Designing an antibody Fv against a DUF4358 domain-containing protein

The target, a DUF4358 domain-containing protein from Bacillota: MLKAVEQPKLMEMGADQFKESYGIDTSLLSEYTVRMPLMNVKTNEIAIFKVKDAKKIDTVKKGIVKRAEAVQKQFETYLPDQYENAKNYKIVVKGNYVLFLISESASDLEKAFTAAFDKK

The starting antibody, heavy and light variable domains: VH: EVQLQESGTELVKPGASVKISCKASGYTFTGLNMHWVKQRPEQGLEWIGYINPKKGKTKYNEKFKVKATLTADQSSSTAYMQLNSLTSEDSAVYFCKRPGYGEYYQEYWGQGTTLTVSS VL: DIELTQSPSSLSASLGGKVTITCKASQDVLKLVGWYQHKPGKGPRLLIHYSSNLVPGIPSRFRGSGSGRDYSFSISNLEGGDIATYYCLQHYDGSTFGGGTKLEIK

The predicted pose of the binder on its target:
């Protein structure tokens, strides 16, 4: 499991909230971790998914895009900086792993994630 | 204390233009979008649009896309709405609104600007 | 263009009673619905946000629910101060107000 880089205060998303938010059938996943902000006025989110079958990666990515769009819509009329942060999300695929990032430091987090794979 | 102070009541003739102001205080003006709402007794409330006061980006209700132009001046913390080619249908009370979000940001409304368009 | 169909357009009810107002969106709005109270001579007041979340300071006799396209709002234990026009608002794509519901208390 990849170590997280330093982040603002985040909390783990519960299983019921995950199903509602992402719409991803957990039977497609060997494991997953979703971290979301403690403050409901922030858009920061970090998720790592290990997909059992590589042919299902696109299905997992569709759920991630659904989540990203929902976050964007939640903030569009209110907090423009958070809306822009959510619009600049990243999805990174390495092997059967999918990384999803909403962060002001998304490029640095992507580098750390990629570096963890390159060590192996 | 958050306050939105709108410009005063306007009496104008058909075909003219008017520019309504909304001066914000008590919060960081560029941190939240500013919305505009039209109120008429028989037609209720209508959303006109919003402006991002930092970047000037706007979004309009399609009904008002030609009628209204939203601008903002960061140096004076003031949002503006210009209404063009006025008709009697434009007679209304116009509110600026700073949106709220949960318990962190309460919603605030200006006092309203009454516009009367008559010949 | 997202439309909100608010029903009914007017209501009459007794003190201490309960009323329910509905709001149907033309598409899924992901619970991004608020409910407003508007009294003559005053600015609108937000009562409920995100379909069911009570704004701080609003009495719990005001309730909201719904998801997808279908939303409802209720007032229990009606008081004379509840005489107003009530509106739903979506903020999923721009914003749209419902047509309003005028509440009278007999």
């Amino acid at each position: 499991m990849l170590k997280a880089v330093e982040q603002p205060k985040l909390m783990e998303m519960g299983a019921d909230q995950f199903k509602e938010s992402y719409g991803i059938d957990t039977s497609l996943l060997s494991e997953y971790t979703v971290r979301m902000p403690l403050m409901n006025v922030k858009t920061n989110e970090i998720a790592i998914f290990k997909v059992k079958d590589a042919k299902k990666i696109d299905t997992v990515k569709k759920g991630i895009v659904k989540r990203a769009e929902a976050v964007q819509k939640q903030f569009e009329t209110y907090l423009p900086d958070q809306y822009e942060n959510a619009k600049n999300y990243k999805i990174v695929v390495k092997g059967n792993y999918v990384l999803f990032l909403i962060s002001e430091s998304a490029s640095d987090l992507e580098k750390a994630f990629t570096a963890a794979f390159d060590k192996k | 204390e958050v306050q939105l102070q709108e410009s005063g009541t306007e009496l104008v003739k058909p075909g003219a233009s008017v520019k309504i102001s909304c001066k914000a205080s008590g919060y960081t003006f560029t941190g939240l979008n500013m919305h505009w709402v039209k109120q008429r007794p028989e037609q209720g409330l209508e959303w006109i649009g919003y402006i991002n006061p930092k970047k000037g980006k706007t979004k309009y209700n399609e009904k008002f896309k030609v009628k209204a132009t939203l601008t903002a001046d960061q140096s004076s913390s003031t949002a503006y709405m210009q209404l063009n080619s006025l008709t009697s249908e434009d007679s209304a009370v116009y509110f600026c609104k700073r949106p709220g979000y949960g318990e962190y940001y309460q919603e605030y409304w200006g006092q309203g600007t009454t516009l009367t368009v008559s010949s | 263009d997202i439309e909100l169909t608010q029903s009914p357009s007017s209501l009459s009810a007794s003190l201490g009673g309960k009323v329910t107002i509905t709001c149907k969106a033309s598409q899924d709005v992901l619970k991004l619905v608020g409910w407003y109270q508007h009294k003559p001579g005053k600015g609108p007041r937000l009562l409920i946000h995100y379909s069911s979340n009570l704004v701080p300071g609003i009495p719990s006799r005001f309730r909201g629910s719904g998801s997808g396209r279908d939303y409802s709002f209720s007032i229990s234990n009606l008081e004379g101060g509840d005489i107003a026009t009530y509106y739903c608002l979506q903020h999923y794509d721009g914003s749209t107000f419902g047509g309003g519901t005028k509440l009278e208390i007999k």

The site includes a helical stretch of the target from Lys66 to Glu76, the Thr77-Tyr78-Leu79 loop and Pro80 just beyond it. A second loop contributes Met39, Asn40 and Val41, and another helix supplies Glu20. Antibody residues are labelled heavy or light and numbered sequentially along each chain, while residues with neither label belong to the target. All structures and binding effects here are model predictions, not experimental findings.

We begin with heavy G31L/N33V and light Y50L. The starting antibody has no reliable pose, so the old residues have no assignable contacts. This variant is predicted to outperform the start by a wide margin and becomes the current lead. Heavy Val33 packs against Thr77, Tyr78 and Pro80, and its backbone hydrogen-bonds to that of Tyr78. Heavy Leu31 only grazes Tyr78, Leu79 and Pro80, and light Leu50 brushes Gln74. A compact nonpolar valine plausibly suits this loop, though the swaps share the credit.

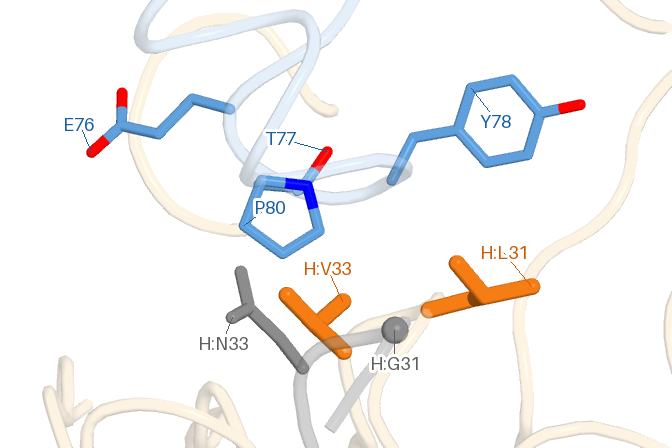
Heavy N33V/G31L beside Thr77, Tyr78 and Pro80, with old side chains gray, new ones orange and target residues blue. Here and below, any dashes link polar atoms that lie close in one sampled model; a bond that most other predictions lack is treated as absent in the text.

Next come heavy L32W and light L30V/K31W. Heavy Leu32 rests on Tyr78 and Leu79, light Leu30 on Ala70, and light Lys31 forms a salt bridge with Glu20. The predicted effect on binding is strongly detrimental, and the lead stays. No dependable pose remains. Tryptophan cannot replace the charge pair, and its bulk may crowd the loop at heavy 32.

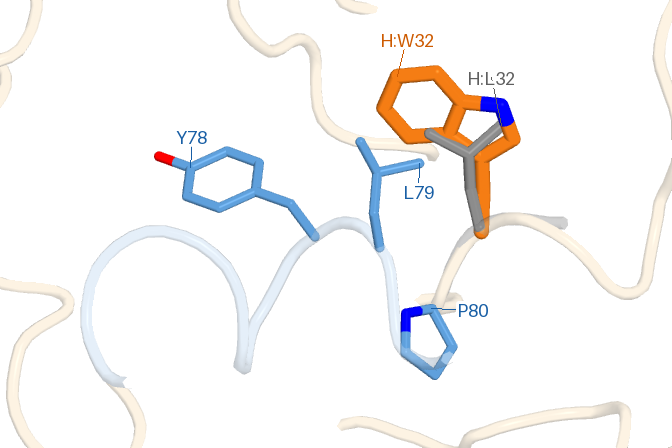
Heavy L32W near Tyr78, Leu79 and Pro80.

Consider heavy P99L with light L32F/L50F. Heavy Pro99 packs against Tyr78, light Leu32 against Lys73 and Gln74, and light Leu50 skims Gln74. According to the prediction, this variant binds worse than the lead and is set aside. Heavy Leu99 still meets Tyr78, but light Phe32 retains only Gln74, and light Phe50 just reaches Glu20. Heavy Tyr104 loses Met39 and Val41. The rings may fit the helix poorly, or removing proline may rearrange the third heavy loop.

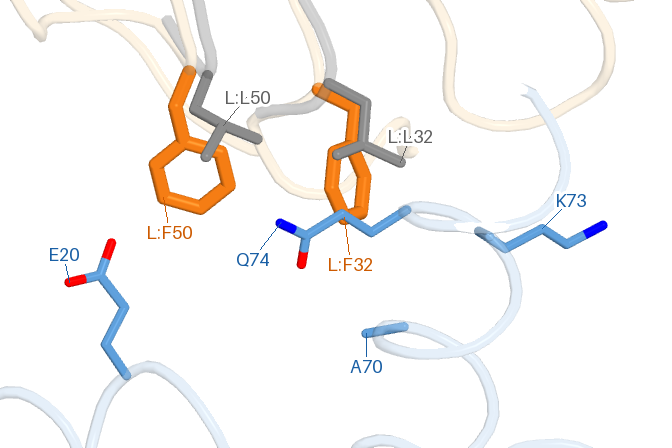
Light L32F/L50F with Glu20, Ala70, Lys73 and Gln74.

Now take heavy Y50R and light Y92F/G94Y. Heavy Tyr50 hydrogen-bonds to Glu76 and lies against Thr77, light Tyr92 leans on Lys73, and light Gly94 is at the edge of Thr77. Carrying these swaps, the binder is expected to form a much weaker interaction, so they are dropped. The model cannot place it with confidence. Arginine could in principle pair with Glu76, but it lacks tyrosine's ring, and a large residue at light 94 may not fit.

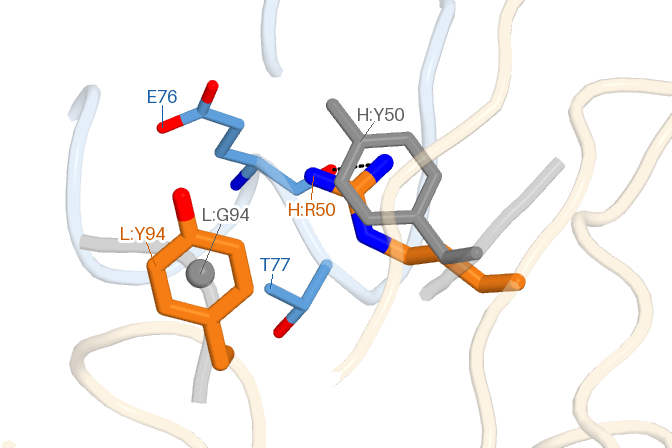
Heavy Y50R and light G94Y by Glu76 and Thr77.

Heavy V33S/Y101L replaces the valine lying across Thr77, Tyr78 and Pro80, along with a tyrosine that packs on Tyr78. The variant underperforms the lead in predicted binding and is not kept. Heavy Ser33 preserves the backbone bond to Tyr78 and adds a hydrogen bond to the Thr77 backbone, but the valine's packing disappears. Heavy Leu101 shifts to Val41 and Leu79, and heavy Tyr50 lets go of Glu76. The new polar contact apparently does not repay these losses.

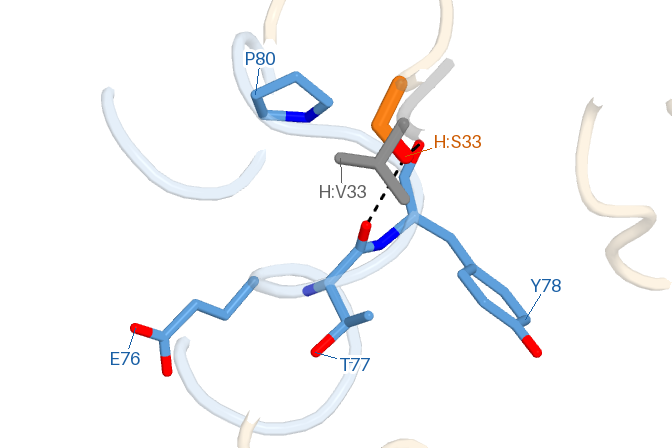
Heavy V33S with Glu76, Thr77, Tyr78 and Pro80.

Light K31R/L32I changes the lysine paired with Glu20 and the leucine against Lys73 and Gln74. The computed effect on binding is favorable, and this becomes the current lead. Light Arg31 keeps the salt bridge and also packs against Glu20, while light Ile32 adds Ala70 to the leucine's contacts. Nearby, light Asp28 gains a salt bridge with Lys66, light Leu30 reaches Glu69, and light Tyr92 hydrogen-bonds to Glu69. Both swaps preserve chemistry while adjusting shape, which together seems to seat the light chain better along the helix.

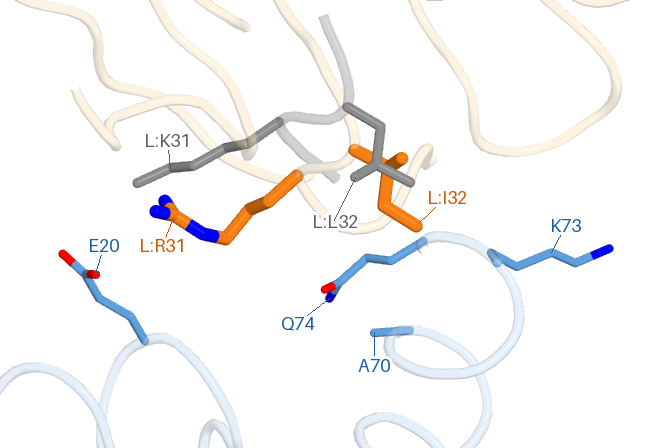
Light K31R/L32I with Glu20, Ala70, Lys73 and Gln74.

Heavy L31G with light H91R alters two marginal contacts: the leucine grazes Tyr78, Leu79 and Pro80, and the histidine grazes Lys73 and Thr77. By the prediction, this variant binds far worse, and the lead is unchanged. Heavy Gly31 keeps the same faint contacts, and light Arg91 hydrogen-bonds to Thr77 and the Gln74 backbone. However, heavy Tyr104 loses Met39 and Val41, and heavy Tyr105 loses Val41. The long arginine may gain its bonds at the cost of packing elsewhere.

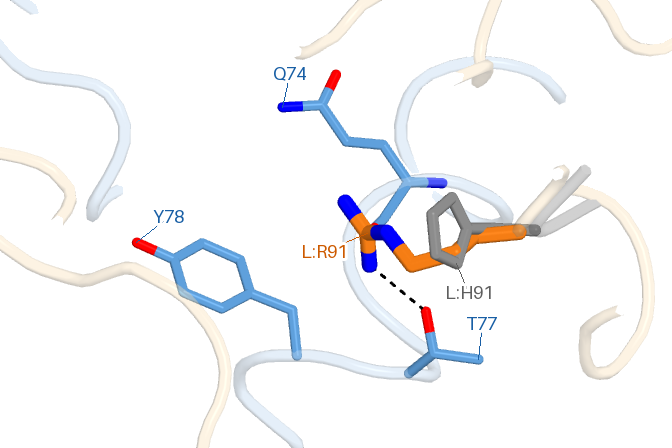
Light H91R near Gln74, Thr77 and Tyr78.

In light D28E/I32H, the outgoing aspartate pairs with Lys66 and the isoleucine covers Ala70, Lys73 and Gln74. With these swaps the modelled interaction is far weaker than the lead's, and neither is retained. No trustworthy pose emerges. Glutamate keeps the charge, though with a longer reach. Histidine, like phenylalanine earlier, puts a ring at light 32, where an aliphatic side chain may fit better.

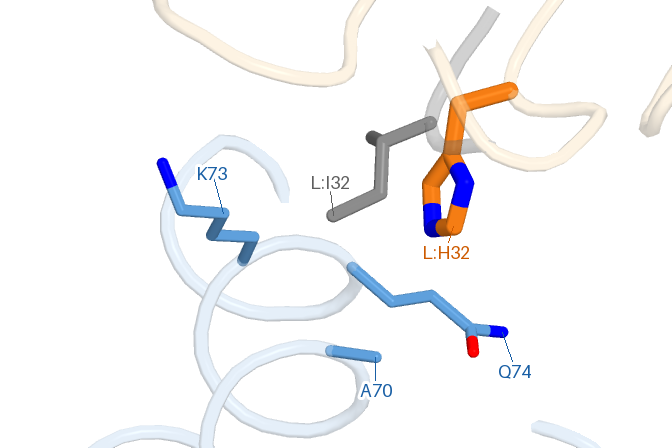
Light I32H beside Ala70, Lys73 and Gln74.

Heavy N52M/G100L replaces an asparagine resting on Pro80 and a glycine in slight contact with Tyr78. This binder is predicted to fall far short of the lead and is discarded. Its position on the target becomes uncertain. Both swaps add bulk, and glycine may allow a backbone turn that leucine resists.

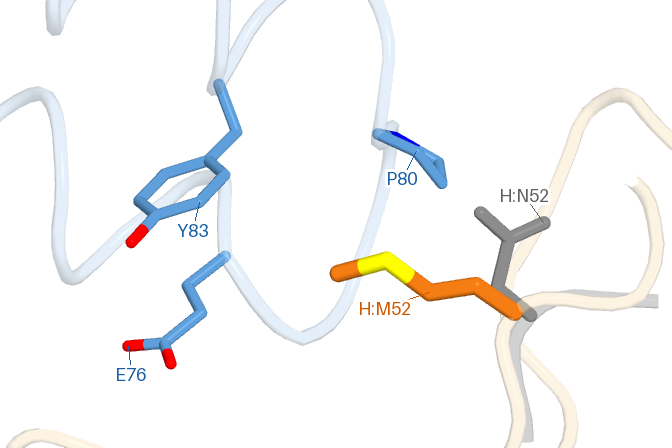
Heavy N52M with Glu76, Pro80 and Tyr83.

We turn to heavy V33Y and light Y92G. The valine sits on Thr77, Tyr78 and Pro80, while the tyrosine packs along Glu69 and Lys73 and hydrogen-bonds to Glu69. The expected effect on binding is severely detrimental, so the lead stands. The model finds no settled pose. Tyrosine is probably too large where the heavy backbone meets Tyr78, and glycine removes the whole side chain at light 92.

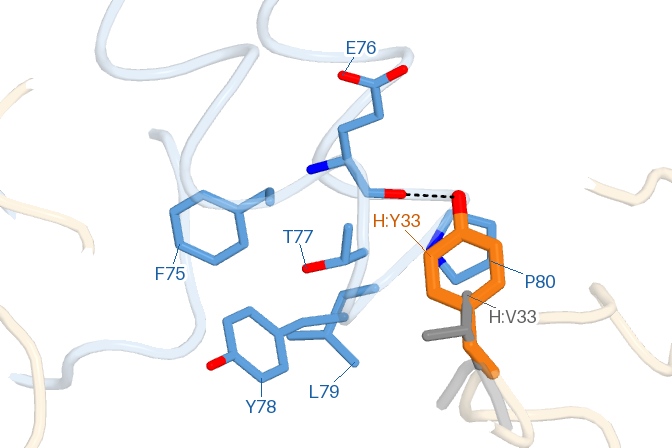
Heavy V33Y beside the target stretch from Phe75 to Pro80.

Heavy Y50L/P99M exchanges the tyrosine that engages Glu76 and Thr77 and the proline on Tyr78. The prediction has this variant binding much worse than the lead, and it goes no further. Heavy Leu50 still packs on Thr77 but cannot hydrogen-bond to Glu76. Heavy Met99 keeps Tyr78, yet heavy Tyr104 and Tyr105 come away from Val41. Heavy Tyr104 also lost its contacts with P99L, suggesting that proline helps shape this loop.

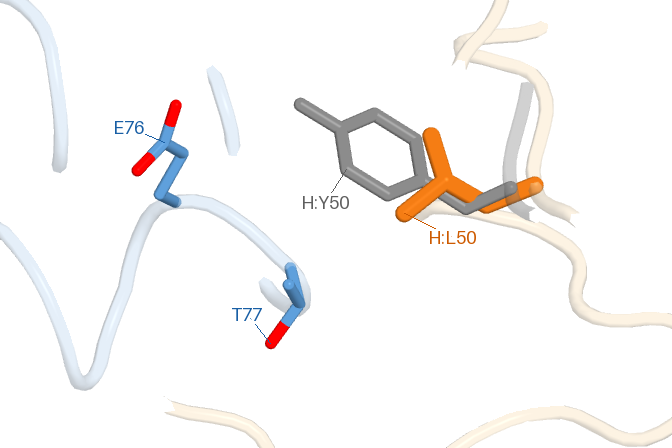
Heavy Y50L next to Glu76 and Thr77.

Heavy Y101L with light Y92P removes one tyrosine from Tyr78 and another from Glu69 and Lys73. So changed, the binder makes a weaker predicted interaction, and the lead is retained. Heavy Leu101 still packs on Tyr78, but light Pro92 hardly reaches Lys73 and offers no hydrogen bond to Glu69. Light Asp28 loses Lys66, light Leu30 loses Glu69, and light Ile32 loses Ala70. Light Tyr92 may therefore help hold its neighbors against the helix.

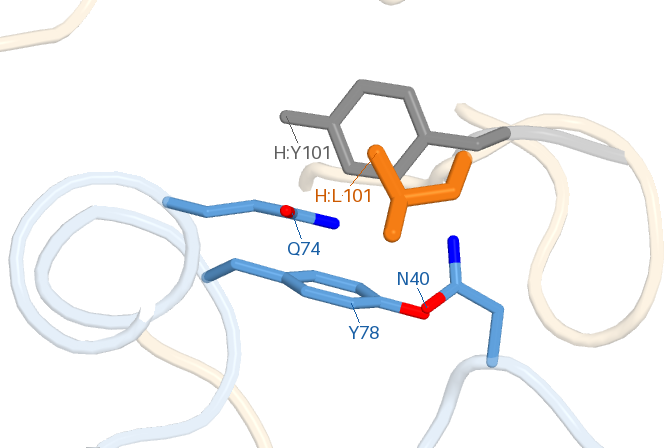
Heavy Y101L with Asn40, Gln74 and Tyr78.

Now consider heavy G100T and light L30H/G94A. The glycines lightly touch Tyr78 and Thr77 respectively, and the leucine spans Lys66, Glu69 and Ala70. This variant greatly underperforms the lead in modelled binding and is left behind. It has no reliable pose. Each glycine has now been replaced in two variants with this result, hinting at tight space or backbone constraints, although the polar histidine could also be responsible.

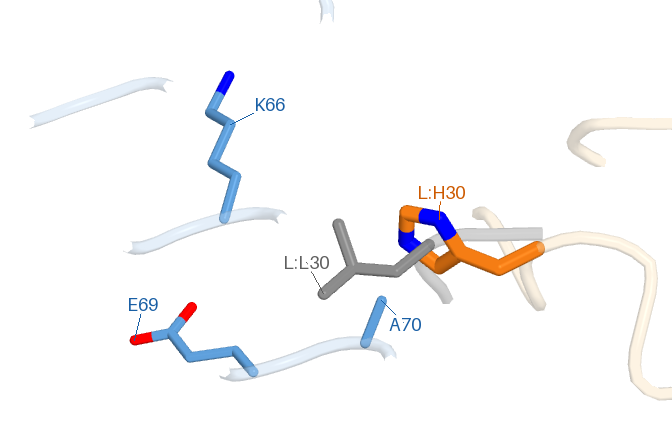
Light L30H beside Lys66, Glu69 and Ala70.

In the lead, heavy Leu31 skims Tyr78, Leu79 and Pro80, heavy Tyr101 meets Tyr78, and heavy Tyr105 packs on Val41, Tyr78 and Leu79. The predicted effect of heavy L31R/Y101D/Y105F is very unfavorable, and the swaps are dropped. No convincing pose is found. Phenylalanine keeps the ring, so the likelier problem is placing charges beside a largely nonpolar patch.

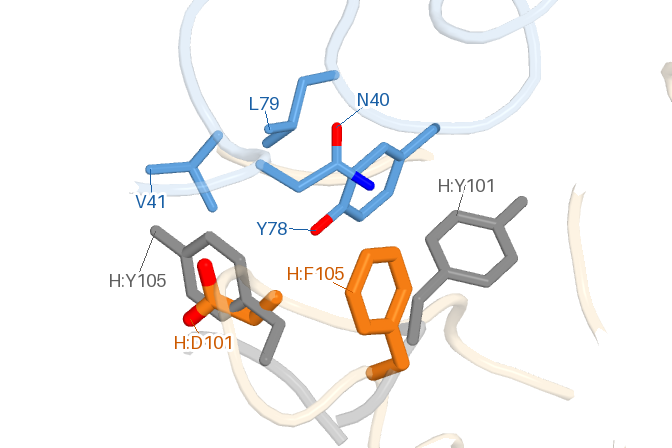
Heavy Y101D/Y105F, laid onto the lead's pose, with Asn40, Val41, Tyr78 and Leu79.

Heavy N52D with light H91N changes the asparagine on Pro80 and the histidine that brushes Lys73 and Thr77. According to the model, this variant binds better and takes over as the current lead. Both new residues keep their predecessors' contacts. Elsewhere, heavy Glu103 gains a hydrogen bond to the Asn40 backbone, while light Ile32 loses Ala70. Short polar side chains may suit these positions better than the methionine and arginine tried earlier, but the contacts do not clearly explain the gain.

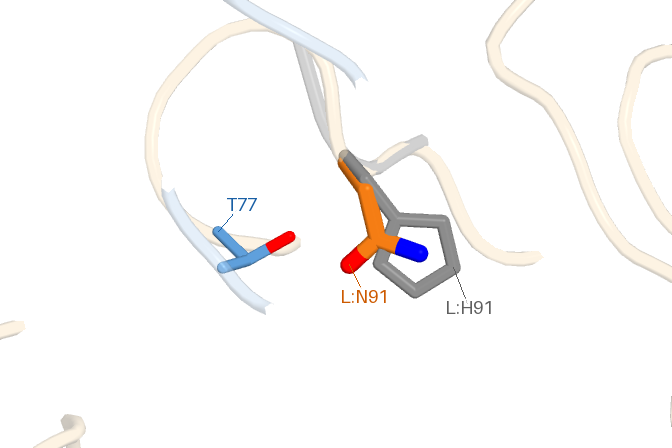
Light H91N beside Thr77.

Heavy L32S/V33P/E103P replaces the leucine on Tyr78 and Leu79, the valine on Thr77, Tyr78 and Pro80, and the glutamate bonded to Asn40. Carrying these swaps, the binder forms a far weaker computed interaction, and the lead holds. The pose can no longer be assigned. Serine gives up nonpolar surface, and proline has no backbone NH, so it may disrupt the pairing with Tyr78.

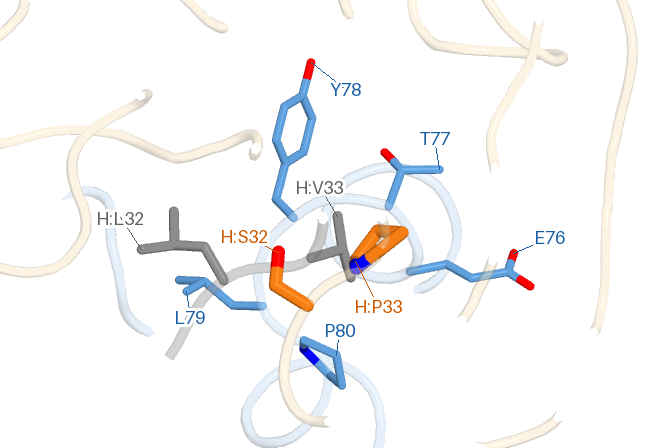
Heavy L32S/V33P beside the target stretch from Glu76 to Pro80.

The best design overall carries heavy G31L/N33V/N52D and light K31R/L32I/Y50L/H91N. It is predicted to bind far better than the start, with moderate confidence in its interface.

Its sequence: VH: EVQLQESGTELVKPGASVKISCKASGYTFTLLVMHWVKQRPEQGLEWIGYIDPKKGKTKYNEKFKVKATLTADQSSSTAYMQLNSLTSEDSAVYFCKRPGYGEYYQEYWGQGTTLTVSS VL: DIELTQSPSSLSASLGGKVTITCKASQDVLRIVGWYQHKPGKGPRLLIHLSSNLVPGIPSRFRGSGSGRDYSFSISNLEGGDIATYYCLQNYDGSTFGGGTKLEIK

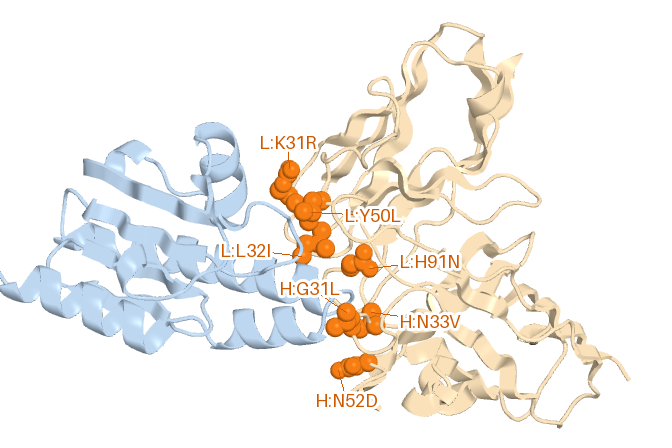
The whole final complex, with the target pale blue, the binder pale orange and side chains that differ from the start as orange spheres.

What does this target want? Because the swaps came in groups, the lessons for single positions are inferences. The predictions favor nonpolar packing around Thr77 to Pro80: leucine at heavy 32, a compact valine at heavy 33 with its backbone paired to Tyr78, proline at heavy 99 and tyrosine at heavy 101. Heavy Tyr104 and Tyr105 extend this surface to Met39 and Val41, and heavy Glu103 reaches the Asn40 backbone.

Along the helix, the predictions favor aliphatic residues at light 30 and 32, and tyrosines that both pack and hydrogen-bond, heavy 50 to Glu76 and light 92 to Glu69. Complementary charges complete the interface, with light Asp28 against Lys66, light Arg31 against Glu20, and the untested heavy Lys57 and Lys59 against Glu76. Short polar residues are preferred at heavy 52 and light 91.

The same predictions argue against rings at light 32 or heavy 32 and 33, replacing the glycines at heavy 100 and light 94, putting charges at heavy 31 and 101, and trading established packing for extra hydrogen bonds.